# Editing a nanobody against a FAS1 domain-containing protein

Our target was a FAS1 domain-containing protein from Actinomycetes.

Target sequence: MAQDPVATAASNNPLLSTLVTAVKQAGLVDTLNSAQNITVFAPTNDAFAKIPKADLDALLADKAKLTKVLTYHVTPERLAPDALAGTHKTLEGGDLTVTGTTPDFTVNGNSKVLCGNVRTANATVYIVDTVLMPAS

Starting nanobody, numbered sequentially along the chain: QLQLVESGGGLVQAGGSMRLSCAASGTISDFLVGWHRQAPGKQRELVARIFIDLPMYDDSVKGRFTISRDNTKNTVYLQMNSLKVEDTAVYYCAAFGWLSPSETRAHEYWGQGTQVTVSS

A model of the two together, with the target as the first chain:
Amino acid sequence: MAQDPVATAASNNPLLSTLVTAVKQAGLVDTLNSAQNITVFAPTNDAFAKIPKADLDALLADKAKLTKVLTYHVTPERLAPDALAGTHKTLEGGDLTVTGTTPDFTVNGNSKVLCGNVRTANATVYIVDTVLMPAS
Amino acid sequence: QLQLVESGGGLVQAGGSMRLSCAASGTISDFLVGWHRQAPGKQRELVARIFIDLPMYDDSVKGRFTISRDNTKNTVYLQMNSLKVEDTAVYYCAAFGWLSPSETRAHEYWGQGTQVTVSS
Repeated sequence: MAQDPVATAASNNPLLSTLVTAVKQAGLVDTLNSAQNITVFAPTNDAFAKIPKADLDALLADKAKLTKVLTYHVTPERLAPDALAGTHKTLEGGDLTVTGTTPDFTVNGNSKVLCGNVRTANATVYIVDTVLMPAS
Repeated sequence: QLQLVESGGGLVQAGGSMRLSCAASGTISDFLVGWHRQAPGKQRELVARIFIDLPMYDDSVKGRFTISRDNTKNTVYLQMNSLKVEDTAVYYCAAFGWLSPSETRAHEYWGQGTQVTVSS
């Protein structure tokens, strides 16, 4: 069940392979796996595919920018669905705003939660259909 | 209840160095810990933060400031080098996390601040 830490668990999900590549490229695997009680908003491969290829390639080549984007997908708090709506602090430093009610949540008004409350050893995962971008 | 106490502030000449400390009354090893500053008449701004072993910096201080932690002392440090007059502010430590497994939500805890004054 939820025996693996989050980056390891994500590596076993074929819909999250681009996210896993990005996390490895930013050097965040150990940080995300060693954290306690975090929430991860995990974009699917289709979510990444919405980014124009030149922009995605540039993001993946820039470790500092990639780290900023990826840490924006992580909150230092384990959020169950009944606590998910509202404004939440991210590791990046900016806030996320989640609107809606179970089973229909939207993050920042443009990213829909496709599958939520996926438990791992150290994190709760919400799979989203659009990559979350921090303010510049 | 978690208490955070900042220390190490004071007066320093431009170009100098200073190290701030944020001592916690309990374990903060898995907290998101940050340094914020507020200059007179300005809004408080995040300067640096650390989560586990990942430091992150505002662009205005990158390359000059270094955040680090010593979990055996429950202390987070901000080493400030090449100080400028515009770094003059009250510096606050903030920590976000859980004190115990029985808490339903993480909380944010703030210190009282330490003054840093950089003279030209």

Nothing was measured in a lab: the structures were computed, and each effect was judged from the predicted interface.

## CDR3 and the hydrophobic contacts

The first mutant, p.Thr104Tyr in the binder's CDR3, ranked about level with the start, which remained the running best. Threonine had made no consistent contact, and tyrosine only grazed target Arg78. Meanwhile, binder Arg105 lost its salt bridge to target Glu77.

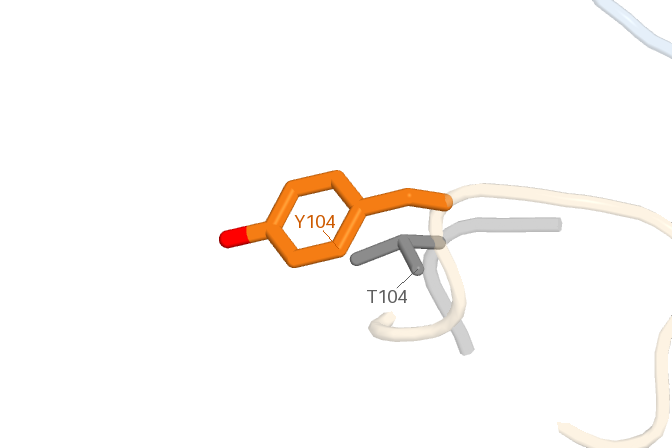
The p.Thr104Tyr edit, with the old side chain gray and the new one orange; target residues, blue in other close-ups, were too distant to draw. The close-ups each come from a single predicted structure, whose polar contacts are dashed; only those that persist from model to model count as bonds in the text.

Next came p.Phe51Tyr/p.Phe96Val/p.Arg105Tyr, and predicted binding was far weaker. In CDR2, Phe51 had rested against target Ala35, Ile38 and Leu91. In CDR3, Phe96 had covered target Pro76, Glu77 and Lys89, while Arg105 had paired with that same glutamate. The mutant could not be placed reliably, so we had no new contacts to inspect and could blame no single edit.

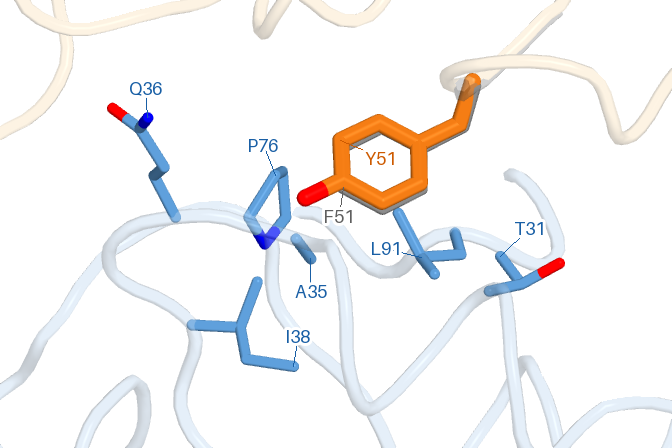
The p.Phe51Tyr edit, overlaid on the earlier pose, with target Thr31, Ala35, Gln36, Ile38, Pro76 and Leu91.

Within CDR3, p.Phe96Val/p.Trp98Ser/p.His107Tyr ranked far worse too. His107 had lacked a regular partner, but Trp98 had lain against target Asn37, Pro76 and Glu77, sharing the last two with binder Phe96. Removing both aromatic side chains may have left that patch uncovered, though no dependable binding position emerged to show it.

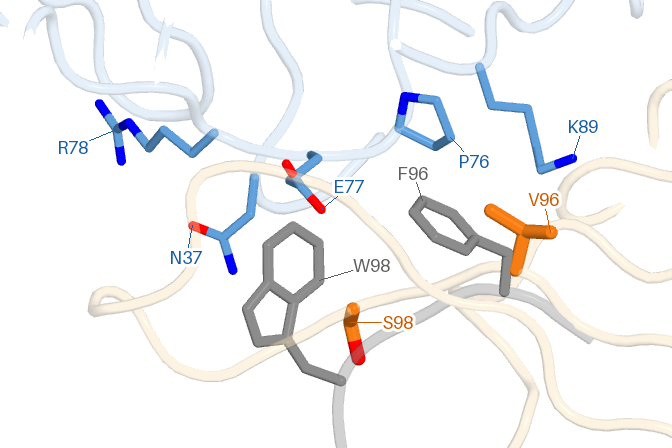
The p.Phe96Val/p.Trp98Ser edits, overlaid on the earlier pose, with target Asn37, Pro76, Glu77, Arg78 and Lys89.

On its own, p.Phe96Leu was predicted to destabilize the complex severely. Leucine kept the position hydrophobic, yet the binder's placement became uncertain. A flat ring presumably covered target Pro76 and the carbon stretches of Glu77 and Lys89 in a way that a smaller, branched side chain could not.

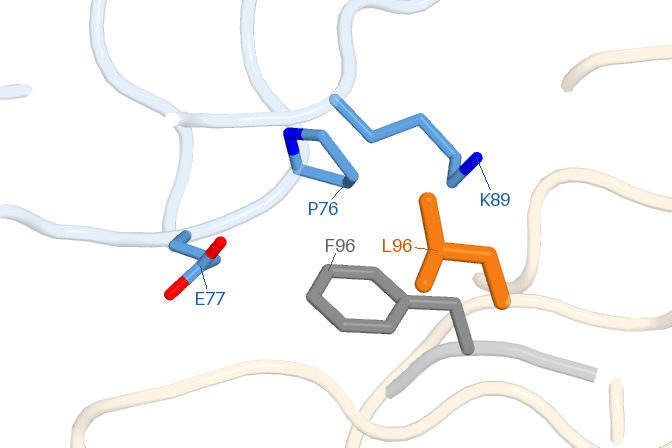
The p.Phe96Leu edit beside target Pro76, Glu77 and Lys89.

With p.Leu54Thr in CDR2, predicted binding was again much weaker. Leu54 had met Leu28 on a target helix, an ordinary pairing of nonpolar side chains. The mutant had no settled position, and the likely reason was that threonine was too short and polar for this contact. The start was still our running best.

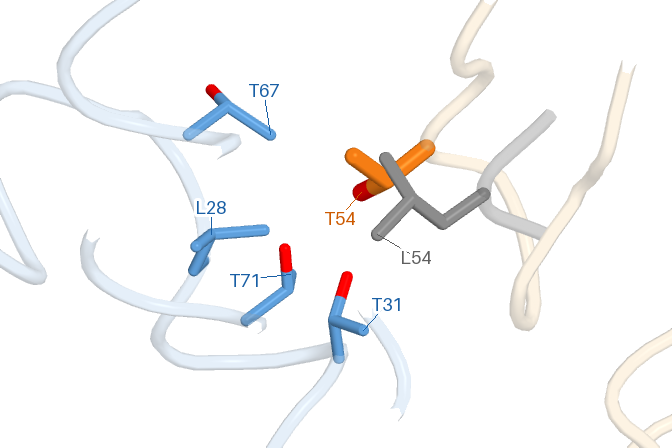
The p.Leu54Thr edit among target Leu28, Thr31, Thr67 and Thr71.

## Polar and nonpolar contacts across the three loops

The mutant p.Asp30Ser/p.Asp53Asn/p.Thr104Tyr ranked better, and all three edits entered the running best. In CDR1, Asp30 had brushed target Gln36, whereas serine found no lasting contact. In CDR2, Asn53 preserved the hydrogen bond that aspartate had made to target Thr31. In CDR3, where threonine had been idle, Tyr104 hydrogen-bonded to target Asp82 and leaned on Ala83.

It was tempting to credit the tyrosine, but that edit alone had made little difference earlier. The binder had also shed two negative charges, so the gain could be assigned only to the combination.

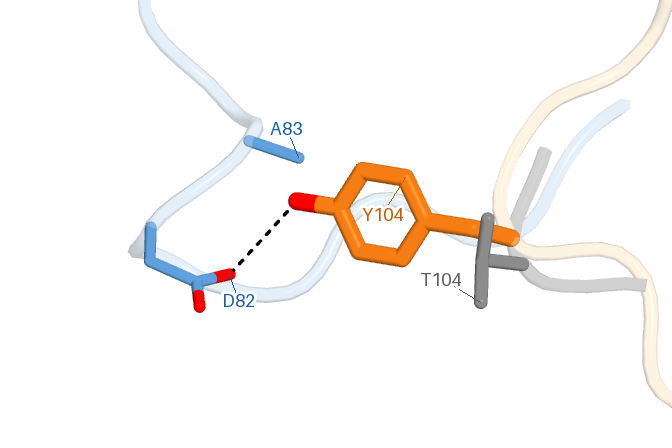
The p.Thr104Tyr edit with target Asp82 and Ala83.

From there, p.Leu32Pro/p.Phe51Ile/p.Leu54Val ranked far below the running best. Leu32 in CDR1 had touched target Pro76 and Leu91. In CDR2, Phe51 had touched target Ala35 and Leu91, and Leu54 had touched target Leu28 and Thr31. No trustworthy arrangement was found for the mutant. Smaller side chains may have thinned the packing, and proline may have distorted its loop, but these effects could not be separated.

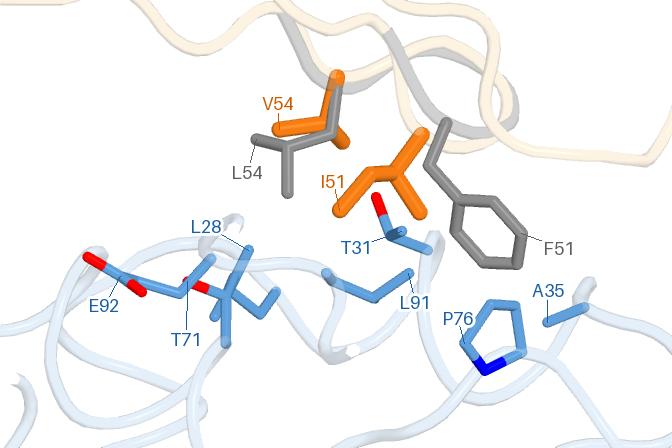
The p.Phe51Ile/p.Leu54Val edits, overlaid on the earlier pose, with target Leu28, Thr31, Ala35, Thr71, Pro76, Leu91 and Glu92.

A charge reversal in CDR3, p.Glu108Arg, greatly weakened predicted binding. Glu108 had formed a salt bridge with target Lys89. The mutant's geometry was unresolved, but arginine would have put one positive charge near another, plausibly turning attraction into repulsion.

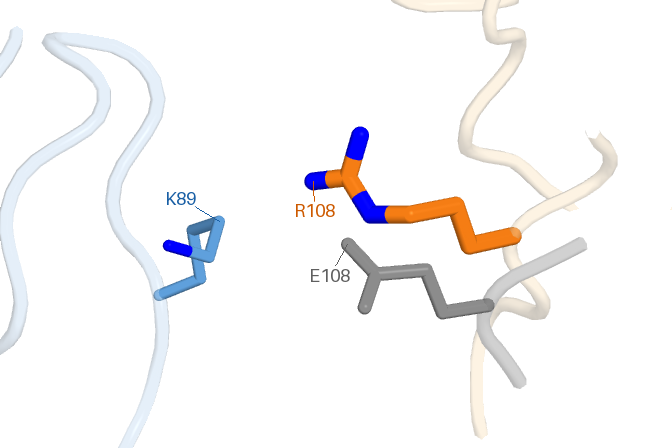
The p.Glu108Arg edit near target Lys89.

Then p.Phe96Asn ranked far worse. A small polar amide replaced the ring that had spanned target Pro76, Glu77 and Lys89, and no clear binding mode remained. Together with the leucine result, this suggested that the patch needed a broad nonpolar face.

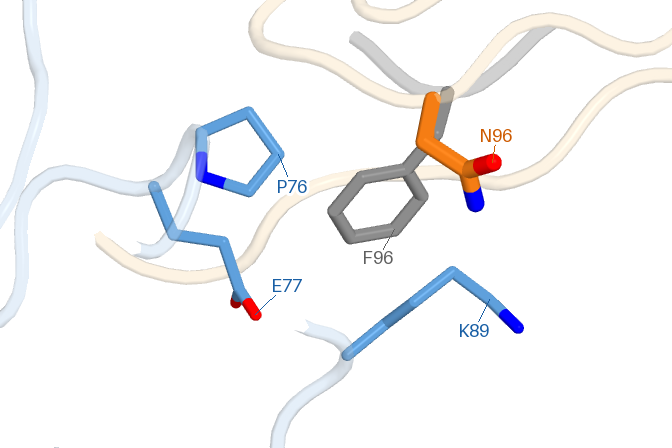
The p.Phe96Asn edit with target Pro76, Glu77 and Lys89.

Back in CDR2, p.Met56Thr was predicted to destabilize the complex by a wide margin. Methionine had reached Thr71 on a target helix with its long, flexible side chain. Short, branched threonine probably could not cover that distance, although the mutant's placement was too uncertain to confirm this.

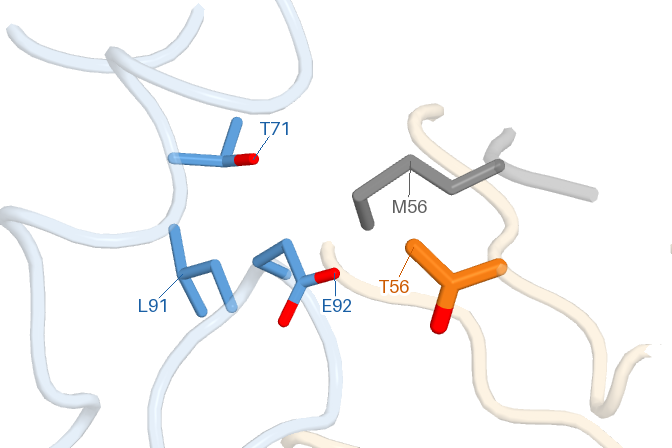
The p.Met56Thr edit near target Thr71, Leu91 and Glu92.

## The target loops around Gln36, Glu77 and Glu92

With p.Trp98Ile in CDR3, predicted binding became stronger, and this mutant took over as the running best. Isoleucine touched target Asn37 and Glu77, just as tryptophan had. The differences lay elsewhere: the backbone of binder Glu103 gained a hydrogen bond to target Arg78, and binder Tyr104 settled against that arginine with a backbone-to-backbone hydrogen bond. Binder Leu32, however, lost contact with target Pro76. Perhaps the smaller hydrophobic side chain let CDR3 lie closer to the target loop.

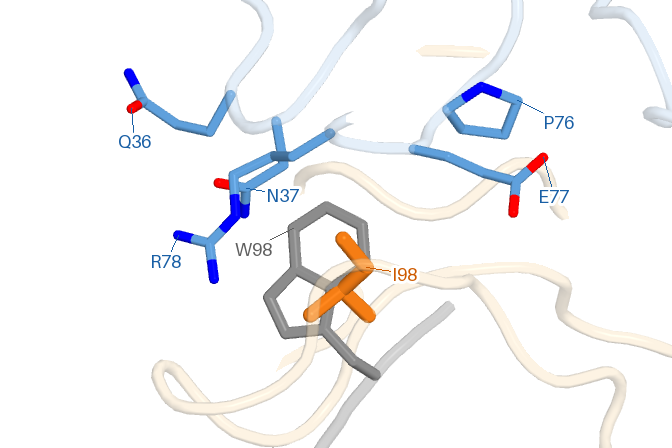
The p.Trp98Ile edit with target Gln36, Asn37, Pro76, Glu77 and Arg78.

In CDR1, p.Ser30Asp restored the starting residue and ranked better, so it was carried forward. By this stage serine had acquired a hydrogen bond to the backbone of target Gln36. Aspartate rested against that glutamine instead, and binder Phe51 regained contact with target Ile38. Packing may therefore have mattered more here than the hydrogen bond. An edit that had arrived in a successful group proved worth undoing in this later setting.

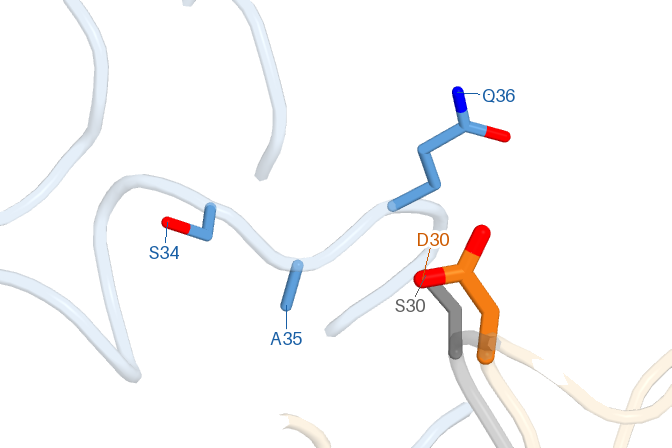
The p.Ser30Asp edit beside target Ser34, Ala35 and Gln36.

The next mutant, p.Phe96Trp, ranked worse and was set aside. Tryptophan kept the contacts with target Pro76 and Lys89 but lost the one with Glu77. The penalty was milder than those seen earlier for leucine or asparagine, suggesting that an aromatic ring helped and that phenylalanine's size fitted best.

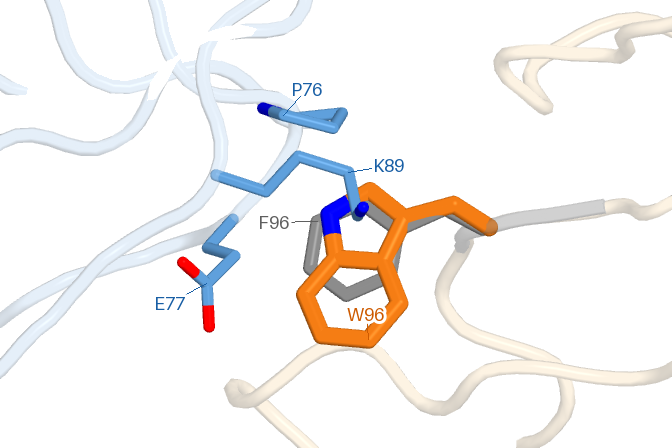
The p.Phe96Trp edit beside target Pro76, Glu77 and Lys89.

For p.Arg49Tyr/p.Asn53Tyr/p.Arg105Tyr, predicted binding was far weaker. Arg49 in CDR2 had hydrogen-bonded to the backbone of target Leu91 and Glu92, and binder Asn53 to target Thr31. Binder Arg105 had only skimmed target Glu77, Leu79 and Ala83. The mutant could not be positioned with confidence. Losing arginine's hydrogen-bond donors at position 49 was one plausible cause, and crowding at position 53 was another.

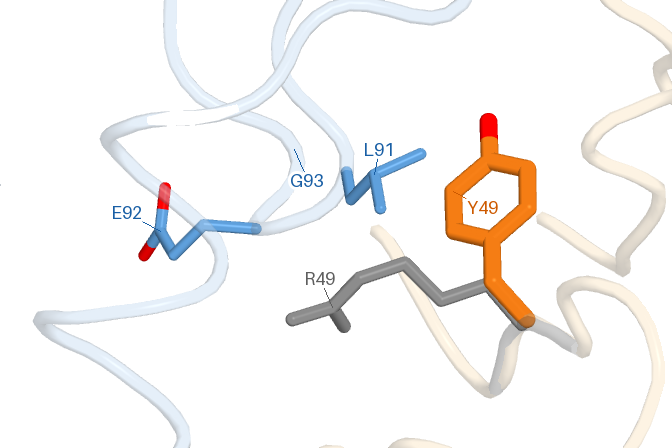
The p.Arg49Tyr edit, overlaid on the earlier pose, with target Leu91, Glu92 and Gly93.

## The target stretch from Thr31 to Gln36

The edit p.Asp30Asn left predicted binding essentially unchanged, and the running best kept its aspartate. Asparagine maintained the packing against target Gln36 and added a hydrogen bond to its backbone. Apparently the negative charge was dispensable, and once again a hydrogen bond here brought no clear advantage.

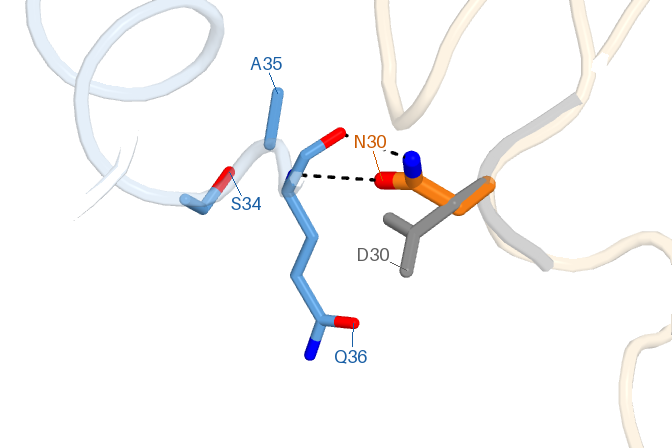
The p.Asp30Asn edit with target Ser34, Ala35 and Gln36.

At the same position, p.Asp30Ile was predicted to destabilize the complex. Both side chains lay against target Gln36, so the contacts did not explain the drop. One possibility was that this site suited a polar group of aspartate's shape better than a branched hydrocarbon.

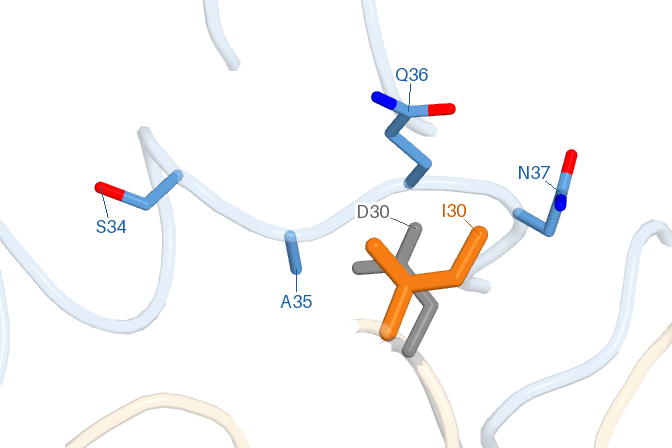
The p.Asp30Ile edit with target Ser34, Ala35, Gln36 and Asn37.

In CDR2, p.Asn53Ser ranked on a par with the running best and was not adopted. The hydrogen bond to target Thr31 gave way to a faint touch, which suggested that this bond had contributed little.

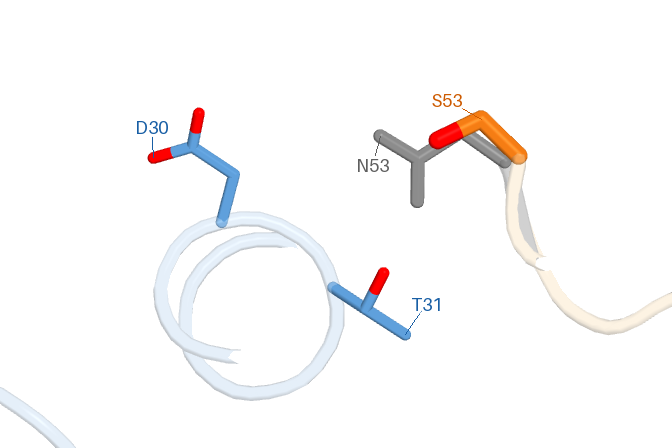
The p.Asn53Ser edit near the target's Asp30 and Thr31.

## The whole interface

The best design overall carried p.Asp53Asn/p.Trp98Ile/p.Thr104Tyr. It ranked far better than the start, and its interface was predicted with moderate confidence.

Final nanobody: QLQLVESGGGLVQAGGSMRLSCAASGTISDFLVGWHRQAPGKQRELVARIFINLPMYDDSVKGRFTISRDNTKNTVYLQMNSLKVEDTAVYYCAAFGILSPSEYRAHEYWGQGTQVTVSS

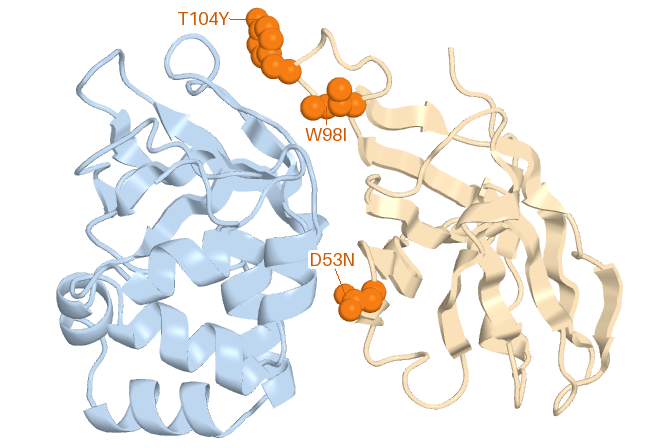
The whole final complex, with the target pale blue, the binder pale orange and the side chains that differed from the start as orange spheres.

So what did this target want from a binder? The clearest lessons came from single edits. The predictions favored phenylalanine at binder position 96, over target Pro76, Glu77 and Lys89, and a negative charge at binder position 108, opposite that lysine. They also favored hydrophobic side chains with enough reach in CDR2: Leu54 against target Leu28 and Thr67, and Met56 against target Thr71.

At binder position 98, beside target Asn37, they preferred isoleucine to tryptophan, with CDR3 making backbone hydrogen bonds to target Glu77 and Arg78. At binder position 30, aspartate or asparagine suited target Gln36, while position 53 accepted asparagine or serine. Binder Leu32, Arg49 and Phe51 all met target Leu91 and looked worth preserving, although they had been changed only in groups.

The predictions argued against threonine at binder position 54 or 56, a positive charge at 108, isoleucine at 30, and every tested replacement for Phe96, whether smaller or larger. Overall, they favored keeping the hydrophobic contacts and the salt bridge to target Lys89 intact while adjusting the fit of the loops around them.